# Mutational analysis of a nanobody against an Aquimarina HutD-family protein

Target, a HutD-family protein from Aquimarina: MEITVITADTFKINTWSGGTTTQFFMYPPTANYKELNFDFRLSMATVAVEKSVFTSLPGVSRILLVLDGEITLQHENQHTKQLSKLDSDVFEGGWKTSSIGKCTDFNLMTTGNTVGTLDARNVTQNENISYAIQNKRDWVFVYTYSGEVSVNINDKTYTISQSDMLMVHQPIATTIRINAIKDSTLVFSEITTNY

Starting nanobody (VHH), numbered sequentially along the chain: QVQLQESGGGSVQPGGSLTLSCAASGYTYNIVRMGWFRQAPGKENEGVAAIMIYDGSTTYADSVKGRFTISRDNAKDTVYLRMNSLKPEDTAIYYCASKVIDLRRAYFEEYWGQGTQVTVSS

All structures and binding outcomes described here were computed, and none was measured experimentally.

## Y54E

The CDR2 mutation Y54E gave a predicted loss of affinity relative to the starting design, the first incumbent. Binder Y54 had rested against target E92, G94 and W95, and the variant could not be placed reliably on the target. Glutamate removed an aromatic surface and may also have been repelled by E92. The mutation was discarded.

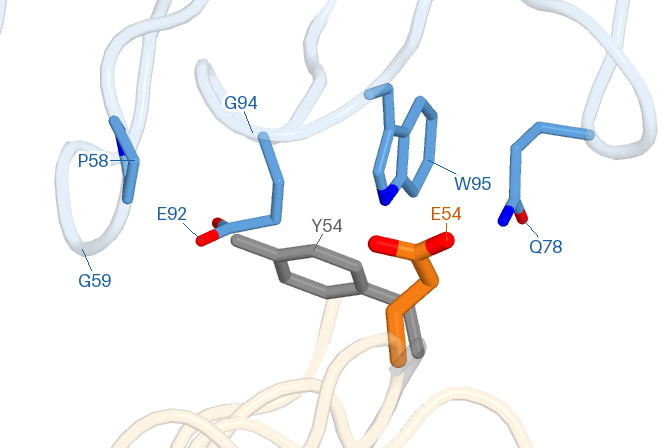
Y54E near target E92, G94 and W95, with the old side chain in gray, the new one in orange and target residues in blue. The close-ups each come from a single predicted structure, whose polar contacts are dashed; only those that persist from model to model count as bonds in the text.

## R33T and Y54R

When R33T and Y54R were applied together, predicted binding fell sharply. In the incumbent, R33 in CDR1 hydrogen-bonded to the backbone of target G112, while binder Y54 lay against the patch around target W95. The variant had no well-defined binding mode. Threonine was probably too short to reach G112, but the effects of the two mutations could not be separated, and neither was kept.

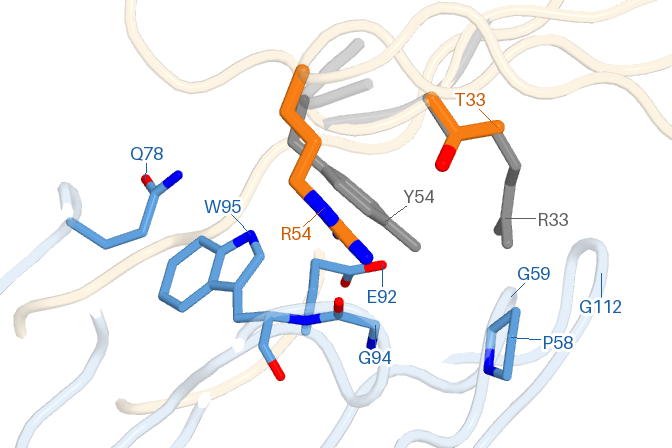
R33T and Y54R, superimposed on the incumbent's pose, with target E92, G94, W95 and G112.

## Y54G and F108Y

The pair Y54G and F108Y was expected to weaken the complex. F108 in CDR3 had occupied a strand surface formed by target S61, R62, I63, V90, F91 and V115. The variant's placement was too uncertain to show what tyrosine did there. Glycine removed the entire side chain at binder position 54, a plausible but unisolated cause of the loss. The starting design remained the incumbent.

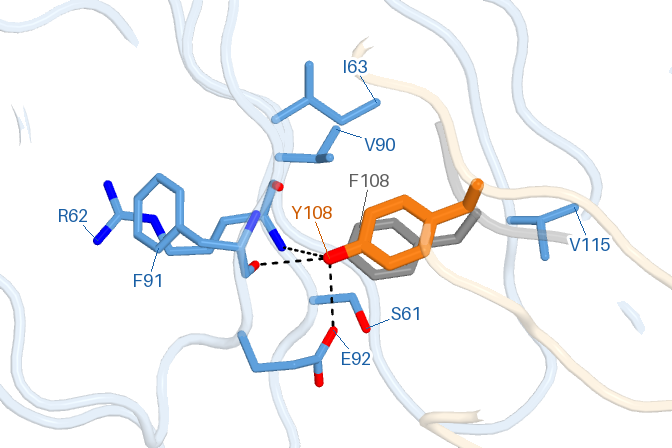
F108Y among target S61, R62, I63, V90, F91, E92 and V115.

## Y107A and F108Y

The variant carrying Y107A and F108Y showed a large predicted gain in affinity. Binder Y107 had only grazed target I63, V90, G116 and T117, and alanine kept a marginal contact with V90. Binder Y108 preserved the ring's packing against target S61, R62, I63 and V90, and added hydrogen bonds to E92 and to the backbone of R62 and F91. Elsewhere, binder Y54 lost its contact with target E92.

Tyrosine appeared to suit a site where polar partners border a nonpolar surface, and a smaller neighbor may have helped it settle. Neither mutation was tested alone, so the gain belonged to the pair. This variant became the incumbent.

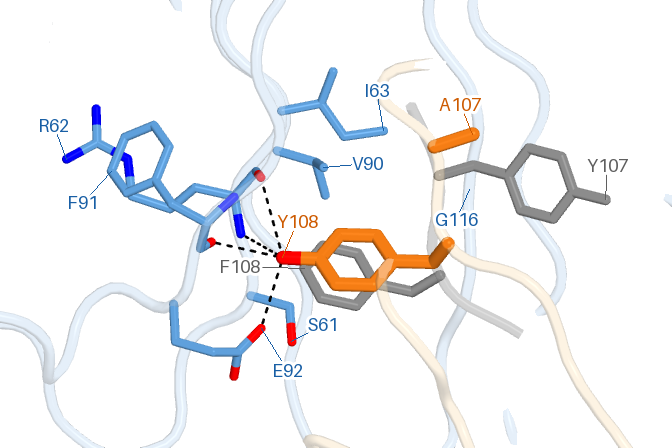
Y107A and F108Y with target S61, R62, I63, V90, F91 and E92.

## I101V

With I101V applied to CDR3, modelled binding dropped steeply. Binder I101 had made nonpolar contact with target V90 and W95, and no dependable pose emerged with valine. The two side chains differ by only a methylene group, suggesting that this hydrophobic patch required the reach of isoleucine. I101 was retained.

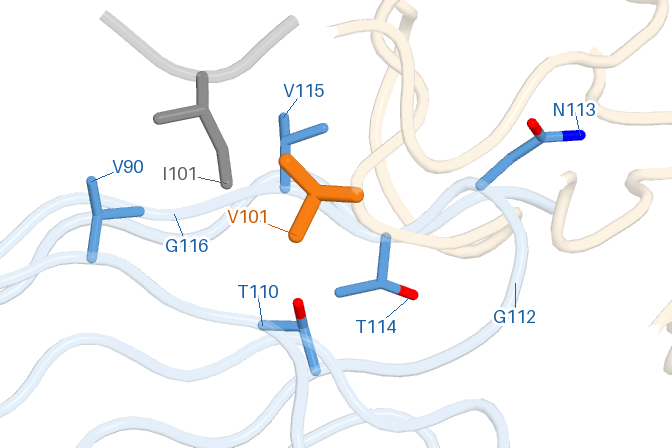
I101V, overlaid on the incumbent's pose, with target V90, T110 and G112 to G116.

## Y54F

Y54F was predicted to weaken the complex greatly. The binder's tyrosine had lain against target G94 and W95, whereas phenylalanine kept W95 and exchanged G94 for Q78. The hydroxyl may have helped to position the ring, but it had no identified hydrogen bond to the target, and the contacts did not explain so large a loss. The incumbent was unchanged.

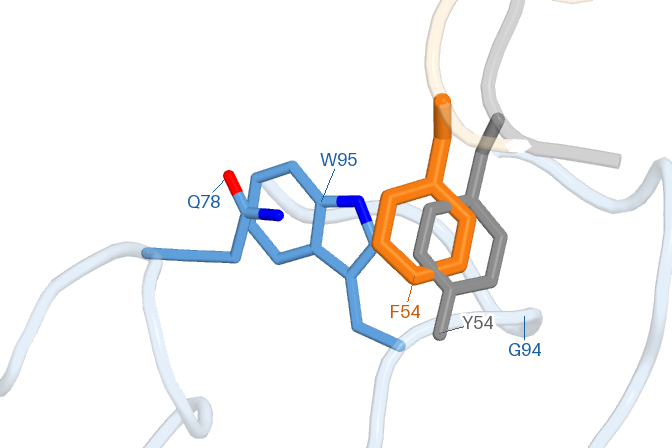
Y54F beside target Q78, G94 and W95.

## A107T

The A107T variant was about level with the incumbent in predicted affinity. Alanine at this CDR3 position had brushed target V90, and threonine also reached I63, G116 and T117, all only lightly. The site seemed to have room for a slightly larger side chain without rewarding it. A107 was kept.

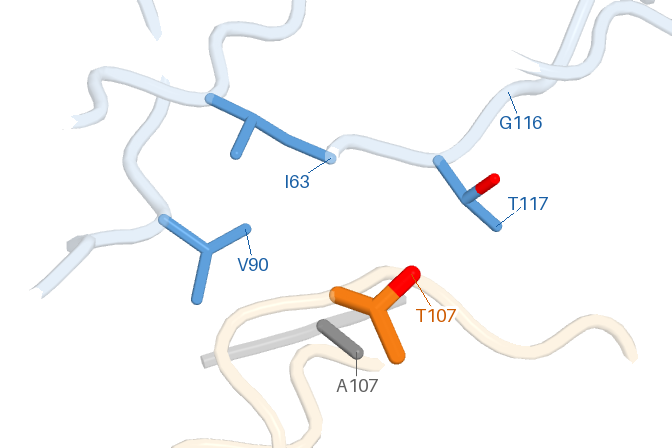
A107T with target I63, V90, G116 and T117.

## R33K and I101V

When R33K and I101V were introduced together, computed binding went down markedly. Binder R33 had packed against target G112 and hydrogen-bonded to its backbone, and binder I101 had contacted target V90 and W95. The variant found no convincing orientation. Because I101V alone had already caused a large loss, the result said little about whether lysine could replace arginine. Both mutations were dropped.

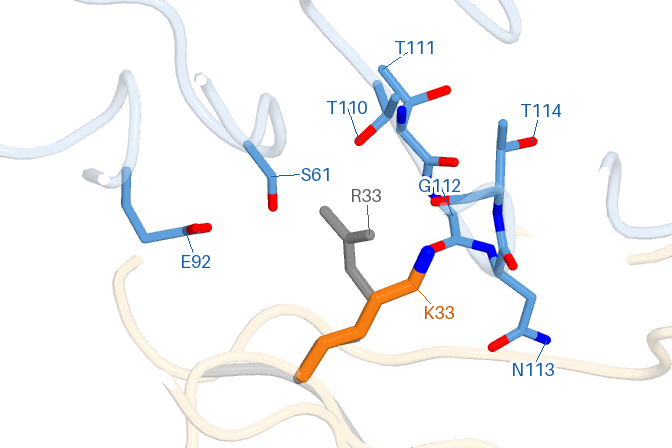
R33K, superimposed on the incumbent's pose, with target S61, E92 and T110 to T114.

## V32R

The CDR1 mutation V32R was expected to destabilize the complex severely. Binder V32 had packed against target E92. Although arginine can pair with glutamate, the variant yielded no reliable structure in which to see such a pair. The long side chain may have been too bulky near E92, which also hydrogen-bonded to binder Y108. V32 was retained.

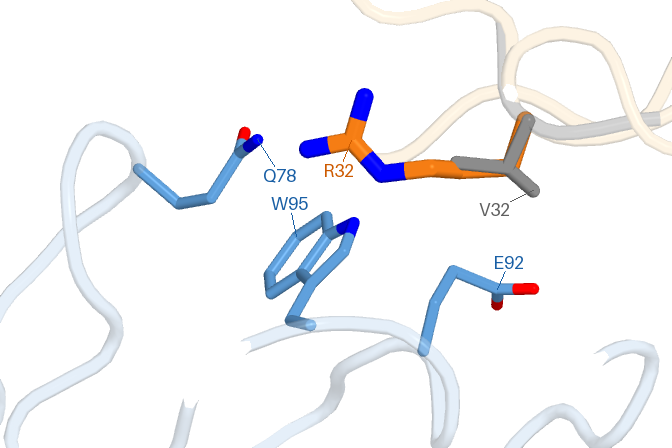
V32R, overlaid on the incumbent's pose, with target Q78, E92 and W95.

## M52R

M52R in CDR2 produced a large predicted loss of affinity. Binder M52 had made only glancing contact with target G59 and E92, yet the variant's position on the target was unresolved. Those light contacts did not account for the result. The mutation was not carried forward.

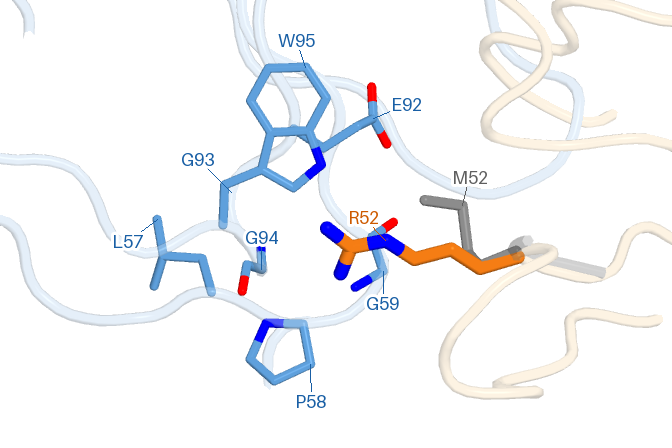
M52R, superimposed on the incumbent's pose, with target L57 to G59 and E92 to W95.

## D55S

On introduction of D55S, predicted binding fell sharply. D55 in CDR2 had no persistent contact with the target, and the serine variant could not be positioned with confidence. The interface offered no explanation, although aspartate may have supported the shape of the loop carrying binder Y54. D55 was kept.

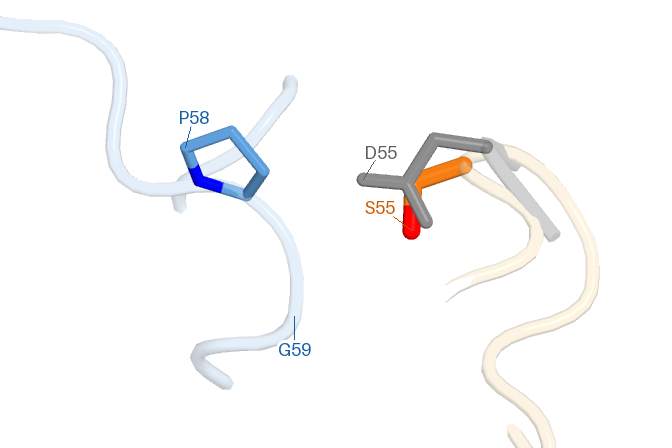
D55S, overlaid on the incumbent's pose, with target P58 and G59.

## Y54V

Y54V was predicted to leave the complex much weaker. Binder Y54 had covered target G94 and W95, and with valine the binding mode became uncertain. A short, branched side chain probably could not reproduce that flat contact. Together with the glutamate and phenylalanine variants, this suggested a preference for tyrosine itself, which was retained.

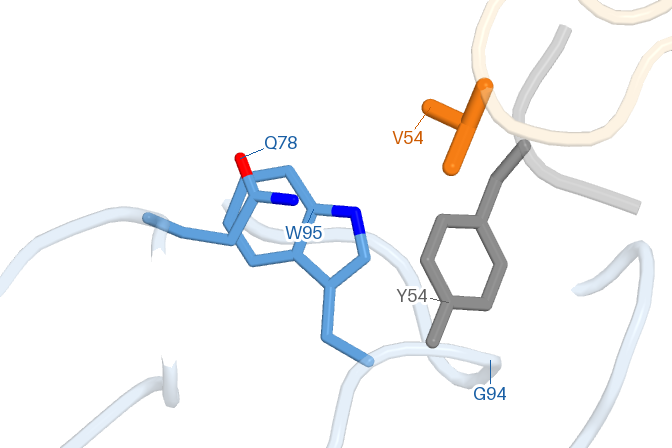
Y54V beside target Q78, G94 and W95.

## L103R

The CDR3 mutation L103R gave a predicted gain in affinity. Leucine had only skimmed target H79, K81 and V90, and arginine made no consistent contact with the target, so no new interaction explained the gain. A charged residue may simply have suited a peripheral position better than a poorly packed hydrophobic one. The variant became the incumbent.

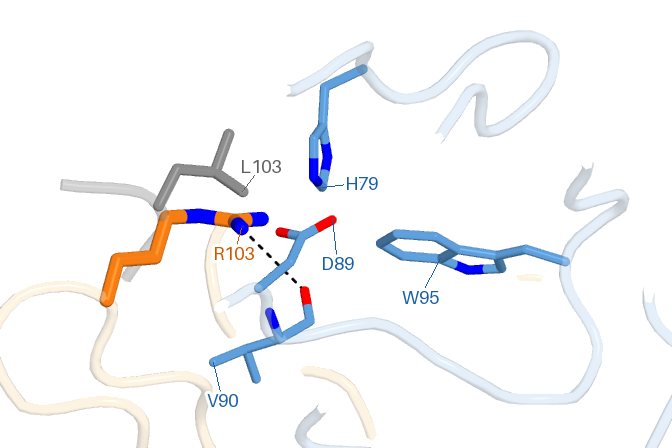
L103R with target H79, D89, V90 and W95.

## A107G

When A107G was applied, modelled binding went down. In the new incumbent, A107 sat against target T117, whereas glycine made only faint contact with I63, V90, G116 and T117. The adjacent binder Y108 also lost its packing against target R62. Since threonine had been tolerated, a small side chain may have steadied this part of CDR3 in a way that flexible glycine could not. A107 was kept.

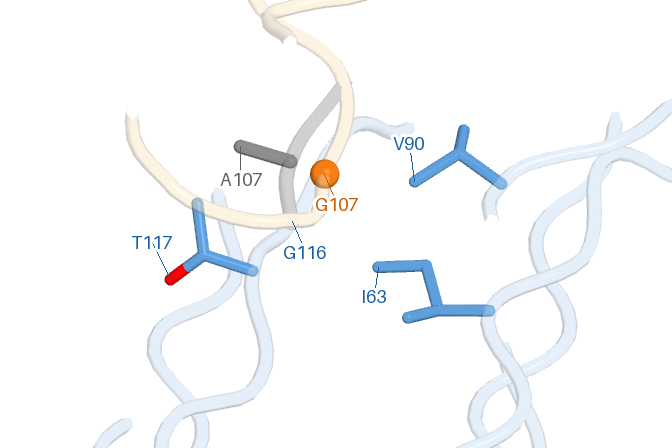
A107G with target I63, V90, G116 and T117.

## M52R in the L103R background

In this background, M52R was expected to leave the strength of the complex essentially unchanged. Methionine had lightly touched target G59 and E92, and arginine packed against the target loop at P58 and G59 without evident benefit. The same mutation had been very costly before L103R was present, a difference that the contacts did not explain. The incumbent kept M52.

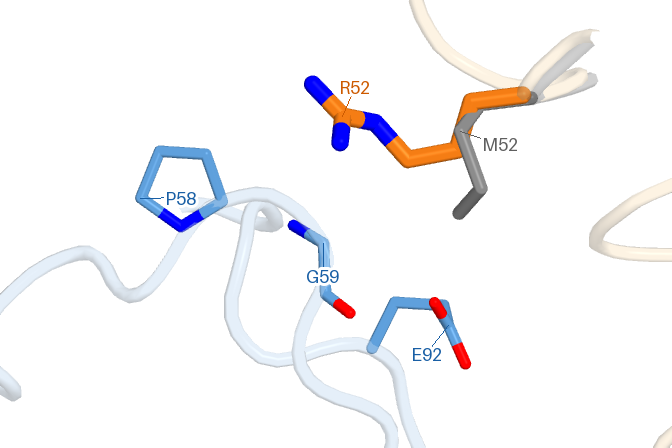
M52R beside target P58, G59 and E92.

## E110M

The E110M variant gained predicted affinity. E110 in CDR3 had contacted target V115 and hydrogen-bonded to N194. Methionine gave up that bond and packed against target N113, V115 and N194. A flexible, uncharged side chain plausibly fitted this surface better and avoided the cost of partly burying a carboxylate beside valine. This variant became the incumbent.

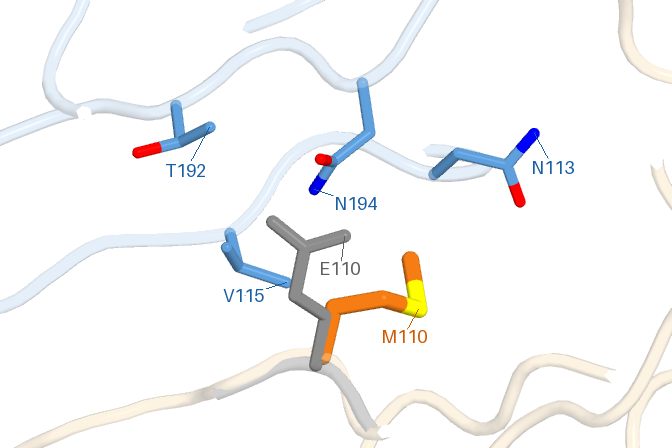
E110M with target N113, V115, T192 and N194.

## R33N and K99E

With R33N and K99E applied together, predicted binding dropped steeply. Binder R33 had lain against target G112 and hydrogen-bonded to N113. K99 in CDR3 had hydrogen-bonded to target S61 and T110 and to the backbone of G112 and T114, while also contacting V115. No trustworthy pose was obtained for the variant. Glutamate cannot replace lysine as a hydrogen-bond donor, and asparagine lacks the reach of arginine, so either mutation could have contributed. Neither was kept.

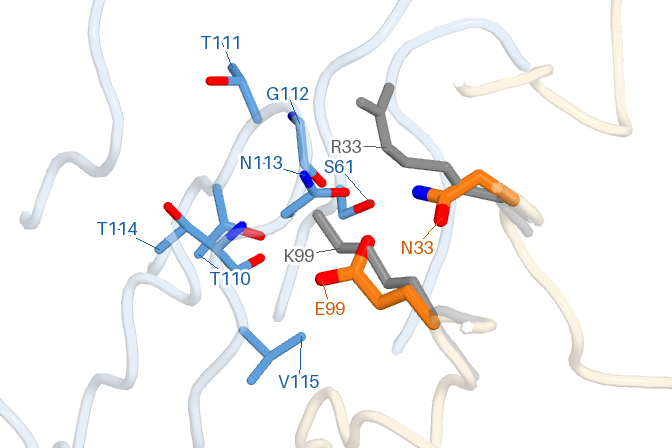
R33N and K99E, superimposed on the incumbent's pose, with target S61 and T110 to V115.

## Final design: L103R, Y107A, F108Y and E110M

The best design combined L103R, Y107A, F108Y and E110M. It was predicted to bind far better than the starting nanobody, and its interface was modelled with confidence.

Final sequence: QVQLQESGGGSVQPGGSLTLSCAASGYTYNIVRMGWFRQAPGKENEGVAAIMIYDGSTTYADSVKGRFTISRDNAKDTVYLRMNSLKPEDTAIYYCASKVIDRRRAAYEMYWGQGTQVTVSS

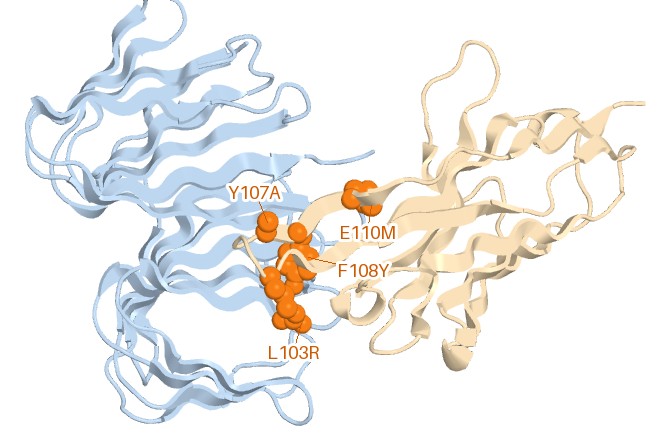
The final complex, with the target in pale blue, the binder in pale orange and the side chains that differ from the start as orange spheres.

## What the predictions favored against this target

The predictions favored an interface carried mainly by CDR3. Binder Y108 combined aromatic packing on the target strands around I63 and V90 with hydrogen bonds to E92 and the backbone of R62 and F91, and its benefit was seen together with alanine at position 107. Binder K99 supplied a long, positively charged donor to target S61 and the segment from T110 to T114. At binder position 110, methionine was preferred to glutamate against target N113, V115 and N194, and at the peripheral position 103, arginine was preferred to leucine.

In the final model, binder A106 and Y108 also formed main-chain hydrogen bonds with target L118 and G116, respectively, and framework F37 rested against target N113 and Y195. Target R137 formed a salt bridge with binder E109 but lay close to the like charge of binder R105. The value of these contacts was not tested separately.

Around this core, the predictions favored keeping the binder's tyrosine at 54 against target G94 and W95, isoleucine at 101 against V90, compact valine at 32 against E92, and aspartate at 55 despite its lack of steady contact. Arginine at 33 appeared to suit target G112 and N113, although binder R33 and K99 were changed only in double mutants. The changes to avoid were replacing Y54, even with phenylalanine, shortening I101, and placing arginine at 32, serine at 55 or glycine at 107. Arginine at 52 was at best neutral for predicted binding.